Scientist: The target is protein S100: MPTQLEMAMDTMIRIFHRYSCKEGDRFKLNKGELKLLLQRELTEFLSCQKDPQLVDKIMQDLDANKDNEVDFNEFVVMVAALTVACNDYFVEQLKKKGK
The starting binder is a nanobody, numbered sequentially: EVQLQASGGGLVQPGGSLRLSCAASGILIMFRNMSWYRQAPGKQREVVATILFLGRTEYQDSVEGRFTISRDMAKNTVYLQMNSLKPEDTAVYFCNARDIIRPEREYWGQGTQVTVSS

Structure prediction before any mutation:
Amino acid sequence: MPTQLEMAMDTMIRIFHRYSCKEGDRFKLNKGELKLLLQRELTEFLSCQKDPQLVDKIMQDLDANKDNEVDFNEFVVMVAALTVACNDYFVEQLKKKGK
Amino acid sequence: EVQLQASGGGLVQPGGSLRLSCAASGILIMFRNMSWYRQAPGKQREVVATILFLGRTEYQDSVEGRFTISRDMAKNTVYLQMNSLKPEDTAVYFCNARDIIRPEREYWGQGTQVTVSS
Repeated sequence: MPTQLEMAMDTMIRIFHRYSCKEGDRFKLNKGELKLLLQRELTEFLSCQKDPQLVDKIMQDLDANKDNEVDFNEFVVMVAALTVACNDYFVEQLKKKGK
Repeated sequence: EVQLQASGGGLVQPGGSLRLSCAASGILIMFRNMSWYRQAPGKQREVVATILFLGRTEYQDSVEGRFTISRDMAKNTVYLQMNSLKPEDTAVYFCNARDIIRPEREYWGQGTQVTVSS
């Protein structure tokens, strides 16, 4: 049986491919597919950042990438950065309450 | 349009402090390695400090313990706190944003002059 962490990794991989296979290059997310993925799969997670324009800022960042596509490796970088930002926020909130 | 707007330079006496700011627009600093470089007259541009996209910091030996790189994700801004400044720190300081997967994809800010003299 896969562990919880292994299931989380498998889920992340399967979600990426579910959205990337819809149009164009089936192994890369285009702008529309990424936006839909963020809105459907990360809505609650992103809301904890207290920035209602974060998805728009992510889409603007993608426009700077010139090819407007996200391969799997770039997706992992994005998820890692968002996860660290959420963890840092969570840790800061705990320090305020415990202090 | 991507812009890295560096500010905070100036004239300061040896032993003084300055804080440089680099406000980014058009990109998110959270997805990049962010660095401060400096270039003194007649010398090659050199990296001074880097904050990796996951938060680890790296410093040039000559500034370690005196300079601190940090970032504010909400303001999309990177800072360089420079303490115990020396005349050899005199240079134009530039901020740089570099992609993780494709490091040839990078952006440069305009420089800000730091002058340390008595």

Colleague: All structures and binding effects here come from computer prediction, not from laboratory measurement.

Scientist: Consider R32→A in the binder's CDR1. Does it raise, lower or preserve binding?

Colleague: It sharply lowers predicted binding. R32 forms a salt bridge with target D61, which alanine cannot make, and the variant has no reliable docked position. That charge pair probably helps anchor the loop. The starting design remains the template, the best so far, on which each trial builds.

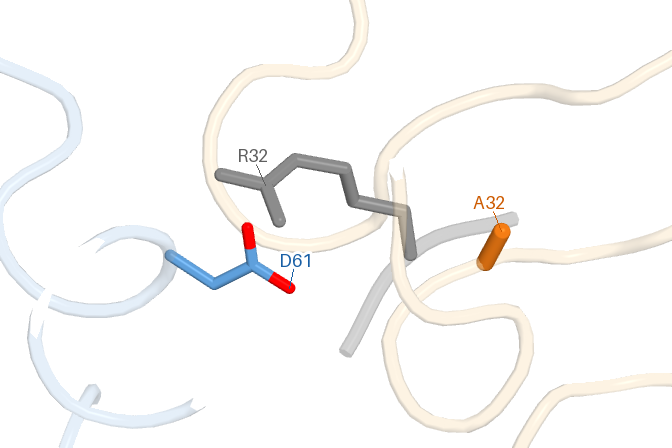
R32→A beside target D61, with the old side chain gray, the new one orange and target residues blue. Dashes in these pictures mark polar contacts in a single prediction; some don't hold up in repeat predictions, and the text doesn't count them.

Scientist: After M30→Y in CDR1, L54→W in CDR2 and R105→L in CDR3, does the binder attach better?

Colleague: No, it is predicted to attach far less well. In the template, M30 rests against target A81 and L82, L54 against target A80 and V84, and R105 bonds with target N65 and D67. The variant finds no convincing fit. Bulky rings or the lost charge could be responsible, but this trial cannot separate them.

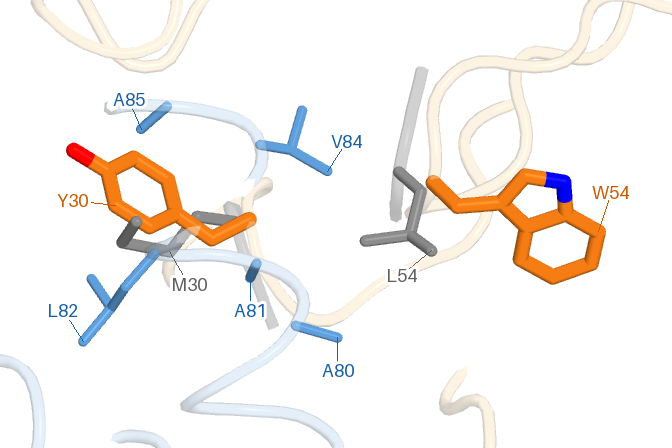
M30→Y and L54→W near target A80, A81, L82, V84 and A85.

Scientist: Would you keep or drop R105→E alone?

Colleague: Drop it; predicted binding suffers badly, and the docking becomes uncertain. The arginine hydrogen-bonds to target N65 and forms a salt bridge with target D67. Glutamate reverses the charge beside an acidic loop, which this template apparently cannot accommodate.

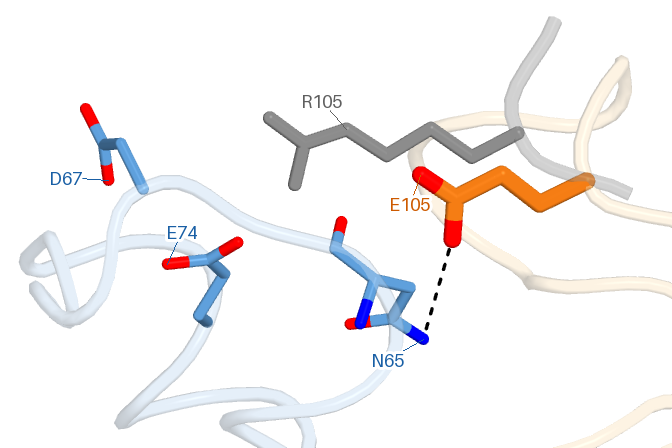
R105→E near target N65, D67 and E74.

Scientist: Is G26→E in CDR1, with R105→T and Y107→N in CDR3, good or bad news for binding?

Colleague: Bad news: predicted binding falls steeply, with no trustworthy placement. Binder G26 only grazes target Q60, D61 and A64, while Y107 hydrogen-bonds to the backbone of target A64. The edits add an acid near target D61, remove R105's salt bridge and shorten residue 107. Any of these might contribute.

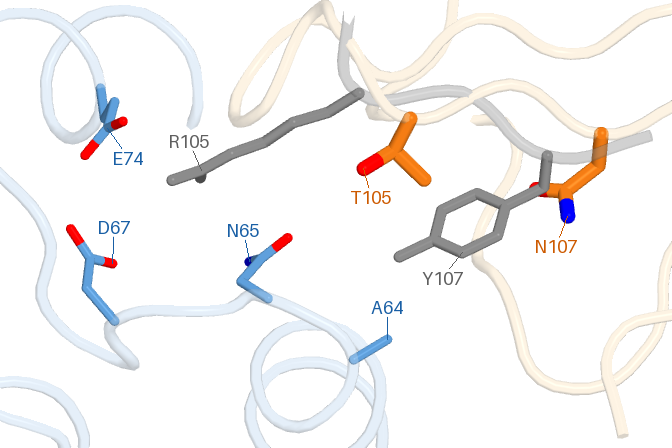
R105→T and Y107→N near target A64, N65, D67 and E74.

Scientist: Consider L28→Y and R32→Y in CDR1, with R105→G. What happens to binding?

Colleague: It drops greatly in the prediction. Binder L28 lies against target K57, I58 and D61, and its backbone hydrogen-bonds to D61. That leucine becomes bulkier while both arginines lose their charge. Without a dependable structure, the blame cannot be divided.

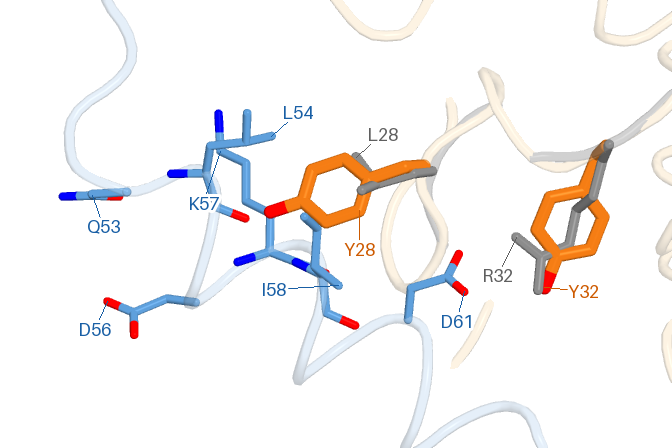
L28→Y and R32→Y, laid onto the template's pose, near target L54, K57, I58 and D61.

Scientist: With I27→H, L28→W and M30→W, all in CDR1, does it attach better?

Colleague: No, modelled attachment is far weaker, and no clear fit emerges. Binder I27 only brushes target D61 and A64, but L28 and M30 already nestle against the target's helices. Tryptophans may be too large there, though no edit is isolated.

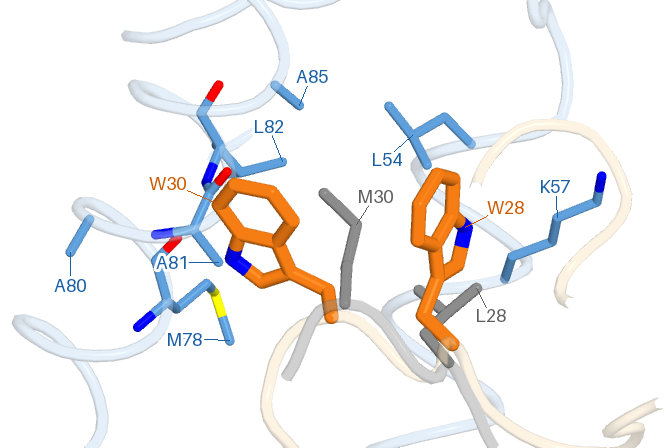
L28→W and M30→W, laid onto the template's pose, near target L54, K57, M78, A81 and L82.

Scientist: Would you keep or drop the binder's L54→D?

Colleague: Keep it; predicted binding improves, and this becomes the template. Leucine packs against target A80 and V84, whereas aspartate only skims V84. Meanwhile, binder F53 moves from target V77 to A80 and A81, and binder R102 gains a salt bridge with target D67. The gain may come from this resettling, since aspartate itself makes little contact.

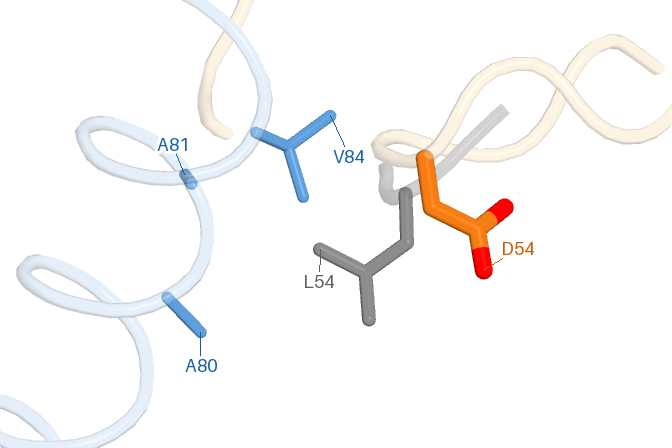
L54→D near target A80, A81 and V84.

Scientist: Is R102→K in CDR3 good or bad news?

Colleague: Neutral news: predicted binding is about the same, so the template stays. Arginine forms salt bridges with target D67, D71 and E74, while lysine keeps only the one to E74. A positive charge near E74 may be enough.

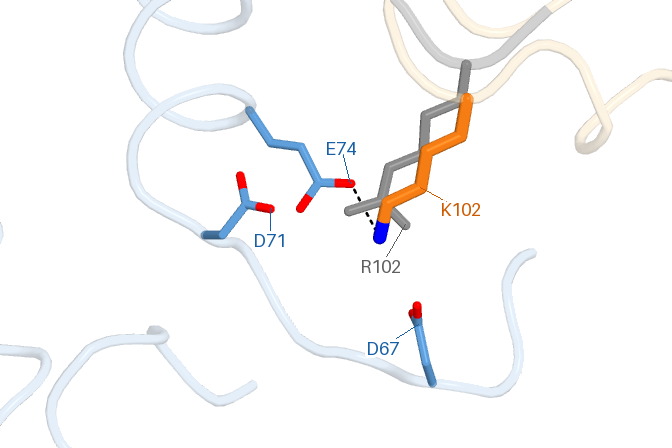
R102→K near target D67, D71 and E74.

Scientist: Consider G26→R, R32→H and R105→E together. Do they raise, lower or preserve binding?

Colleague: They lower it greatly in the prediction, leaving the docking unresolved. Binder G26 has little contact to lose, but R32 pairs with target D61, and R105 now pairs with target D67 and E74. Histidine is mostly uncharged and glutamate is negative, so losing those attractions plausibly hurts this template.

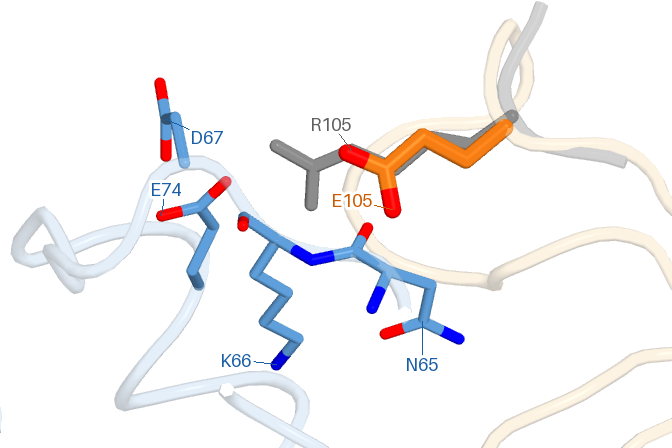
R105→E, laid onto the template's pose, near target N65, K66, D67 and E74.

Scientist: After G26→R, R102→K and Y107→F, does it attach better?

Colleague: Yes, it is predicted to attach better, and all these edits enter the template. Binder R26 packs against target Q60, which glycine hardly reaches. K102 again keeps only the bridge to target E74. F107 lacks tyrosine's hydroxyl, loses the hydrogen bond to target A64 and only brushes A64 and N65. Since R102→K alone is neutral, the new packing is a plausible source of the gain, though unproven.

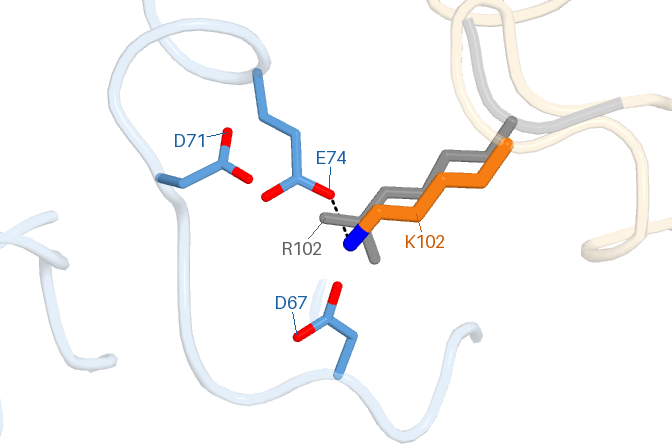
R102→K near target D67, D71 and E74.

Scientist: Would you keep or drop F31→Y in CDR1?

Colleague: Drop it; predicted binding suffers greatly. Phenylalanine sits among target I58, M78, A81 and L82, a hydrophobic patch. Tyrosine keeps M78 and A81 and touches D61, but loses I58 and L82. In CDR3, binder I100 also loses target V77, and I101 loses target E74. The hydroxyl probably suits this greasy site poorly and shifts the binder.

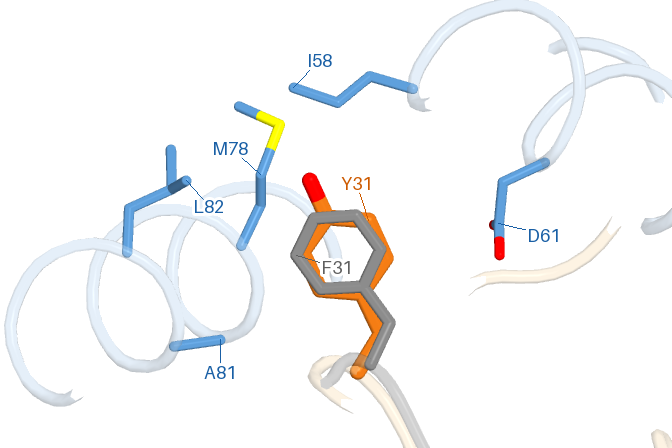
F31→Y among target I58, D61, M78, A81 and L82.

Scientist: Is R32→I good or bad news?

Colleague: Bad news: computed binding falls sharply, with no credible docking. Here R32 both pairs with target D61 and hydrogen-bonds to target N65. Isoleucine can do neither, so, like alanine, it seems a poor match for this polar spot.

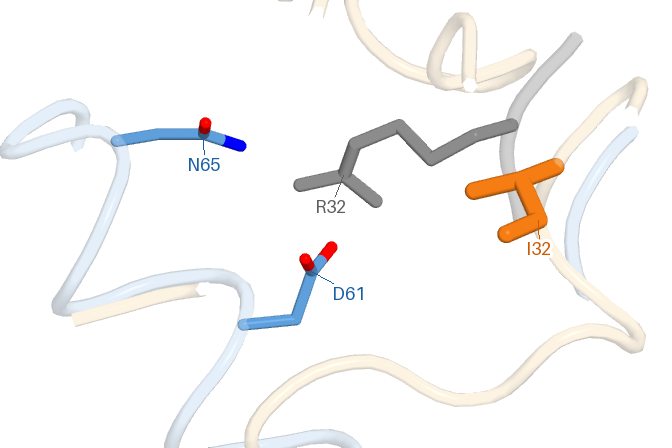
R32→I near target D61 and N65.

Scientist: Consider R32→Y, F53→T in CDR2 and R105→H. Which way does binding go?

Colleague: Far down, by prediction. The edits remove R32's charge beside target D61, F53's ring against target A80 and A81, and R105's charge beside target D67 and E74. The variant has no reliable placement to show which loss matters most.

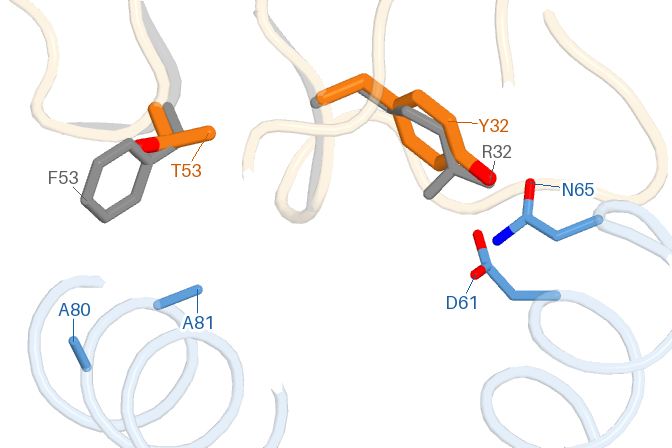
R32→Y and F53→T, laid onto the template's pose, near target D61, N65, A80 and A81.

Scientist: With R26→Q, L28→I and R32→T, does it attach better?

Colleague: No, it is expected to attach far less well, and its position is uncertain. The edits alter the side chains that meet target Q60, K57 and I58, and give up R32's bonds to target D61 and N65. That last loss might suffice, so the conservative L28→I cannot be judged separately.

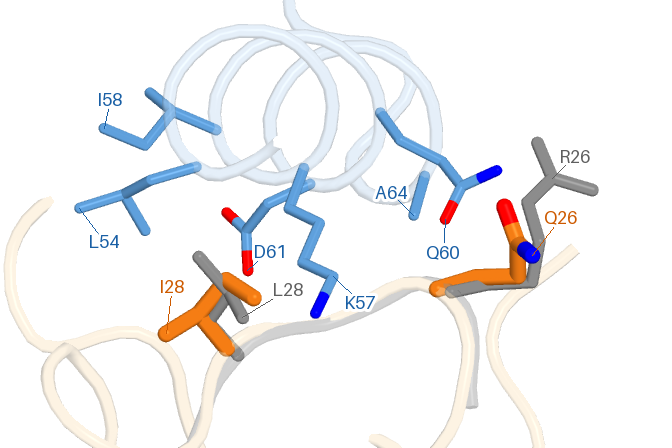
L28→I and R26→Q, laid onto the template's pose, near target K57, I58, Q60 and D61.

Scientist: Would you keep or drop E58→D in CDR2?

Colleague: Either way; predicted binding hardly shifts, and the template keeps E58. Neither acid makes lasting contact with the target, which probably explains the indifference.

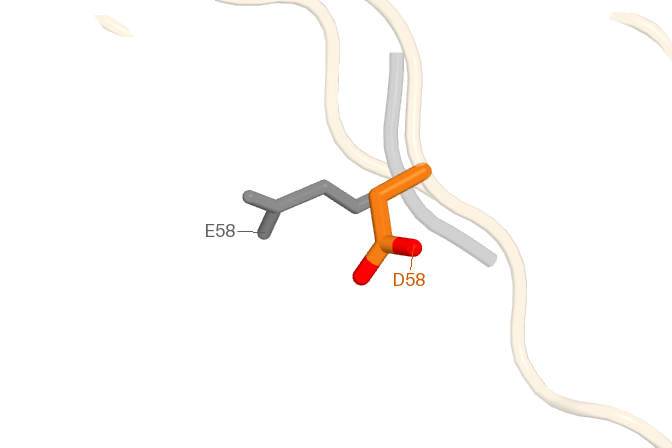
E58→D, with no target residue close enough to draw.

Scientist: Is R32→H, with D99→S and R105→E in CDR3, good or bad news?

Colleague: Good news: predicted binding rises, and this becomes the template. Binder H32 gives up arginine's bonds and only grazes target D61. E105 loses the bridges to target D67 and E74, but packs against target N65 and hydrogen-bonds to the backbone of target K66. Binder R26 gains a backbone-to-backbone hydrogen bond with target D61, and F31 also reaches D61. Binder I101 moves from target N73 and V77 to M78.

Residue 99 has no steady target contact before or after. Yet the earlier variant with R26, H32 and E105 fares far worse, and differs only in lacking S99, K102 and F107. Removing D99's negative charge might make E105 tolerable or reshape CDR3, but the contacts do not settle this.

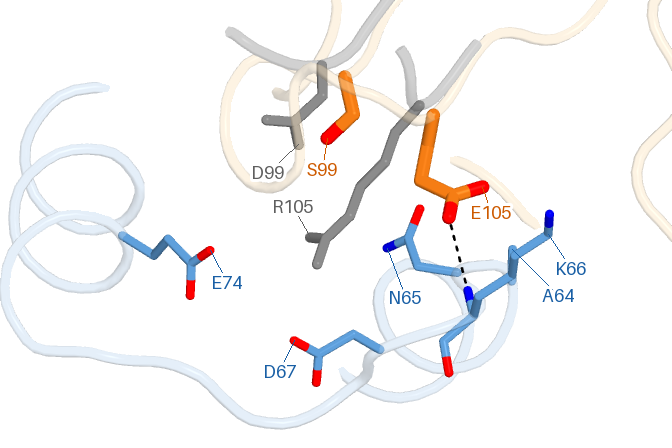
R105→E and D99→S, with target A64, N65, K66, D67 and E74.

Scientist: Which design is best overall?

Colleague: This last template, predicted to bind far better than the start, with a confidently modelled interface. It carries G26→R, R32→H, L54→D, D99→S, R102→K, R105→E and Y107→F.
Its sequence is: EVQLQASGGGLVQPGGSLRLSCAASRILIMFHNMSWYRQAPGKQREVVATILFDGRTEYQDSVEGRFTISRDMAKNTVYLQMNSLKPEDTAVYFCNARSIIKPEEEFWGQGTQVTVSS

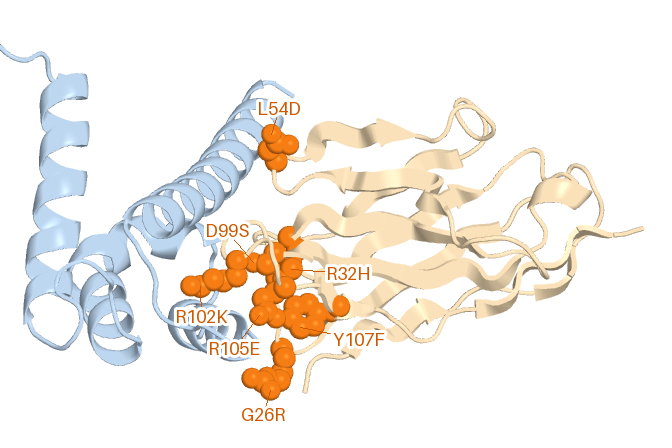
The final complex, with the target pale blue, the binder pale orange and side chains that differ from the start as orange spheres.

Scientist: What does this target want from a binder?

Colleague: The predictions favor hydrophobic side chains against its helices. Binder F31 is central, meeting target I58, M78, A81 and L82. Around it, binder L28 covers target K57 and I58, M30 meets L82, F53 meets A81, and I100 and I101 meet V77 and M78. Binder R26 and L28 hold target D61 through backbone hydrogen bonds.

At the target's acidic loop, they favor a positive residue at binder position 102. In the final design, lysine there pairs with target D67 and E74 and hydrogen-bonds to the loop's backbone, as does binder E105. At binder position 54, aspartate does better than leucine.

They disfavor a hydroxyl on binder F31 and, less certainly, bulky rings at 28 and 30. They also disfavor replacing binder R32 or R105 alone: histidine and glutamate succeed there only together, alongside the other final edits.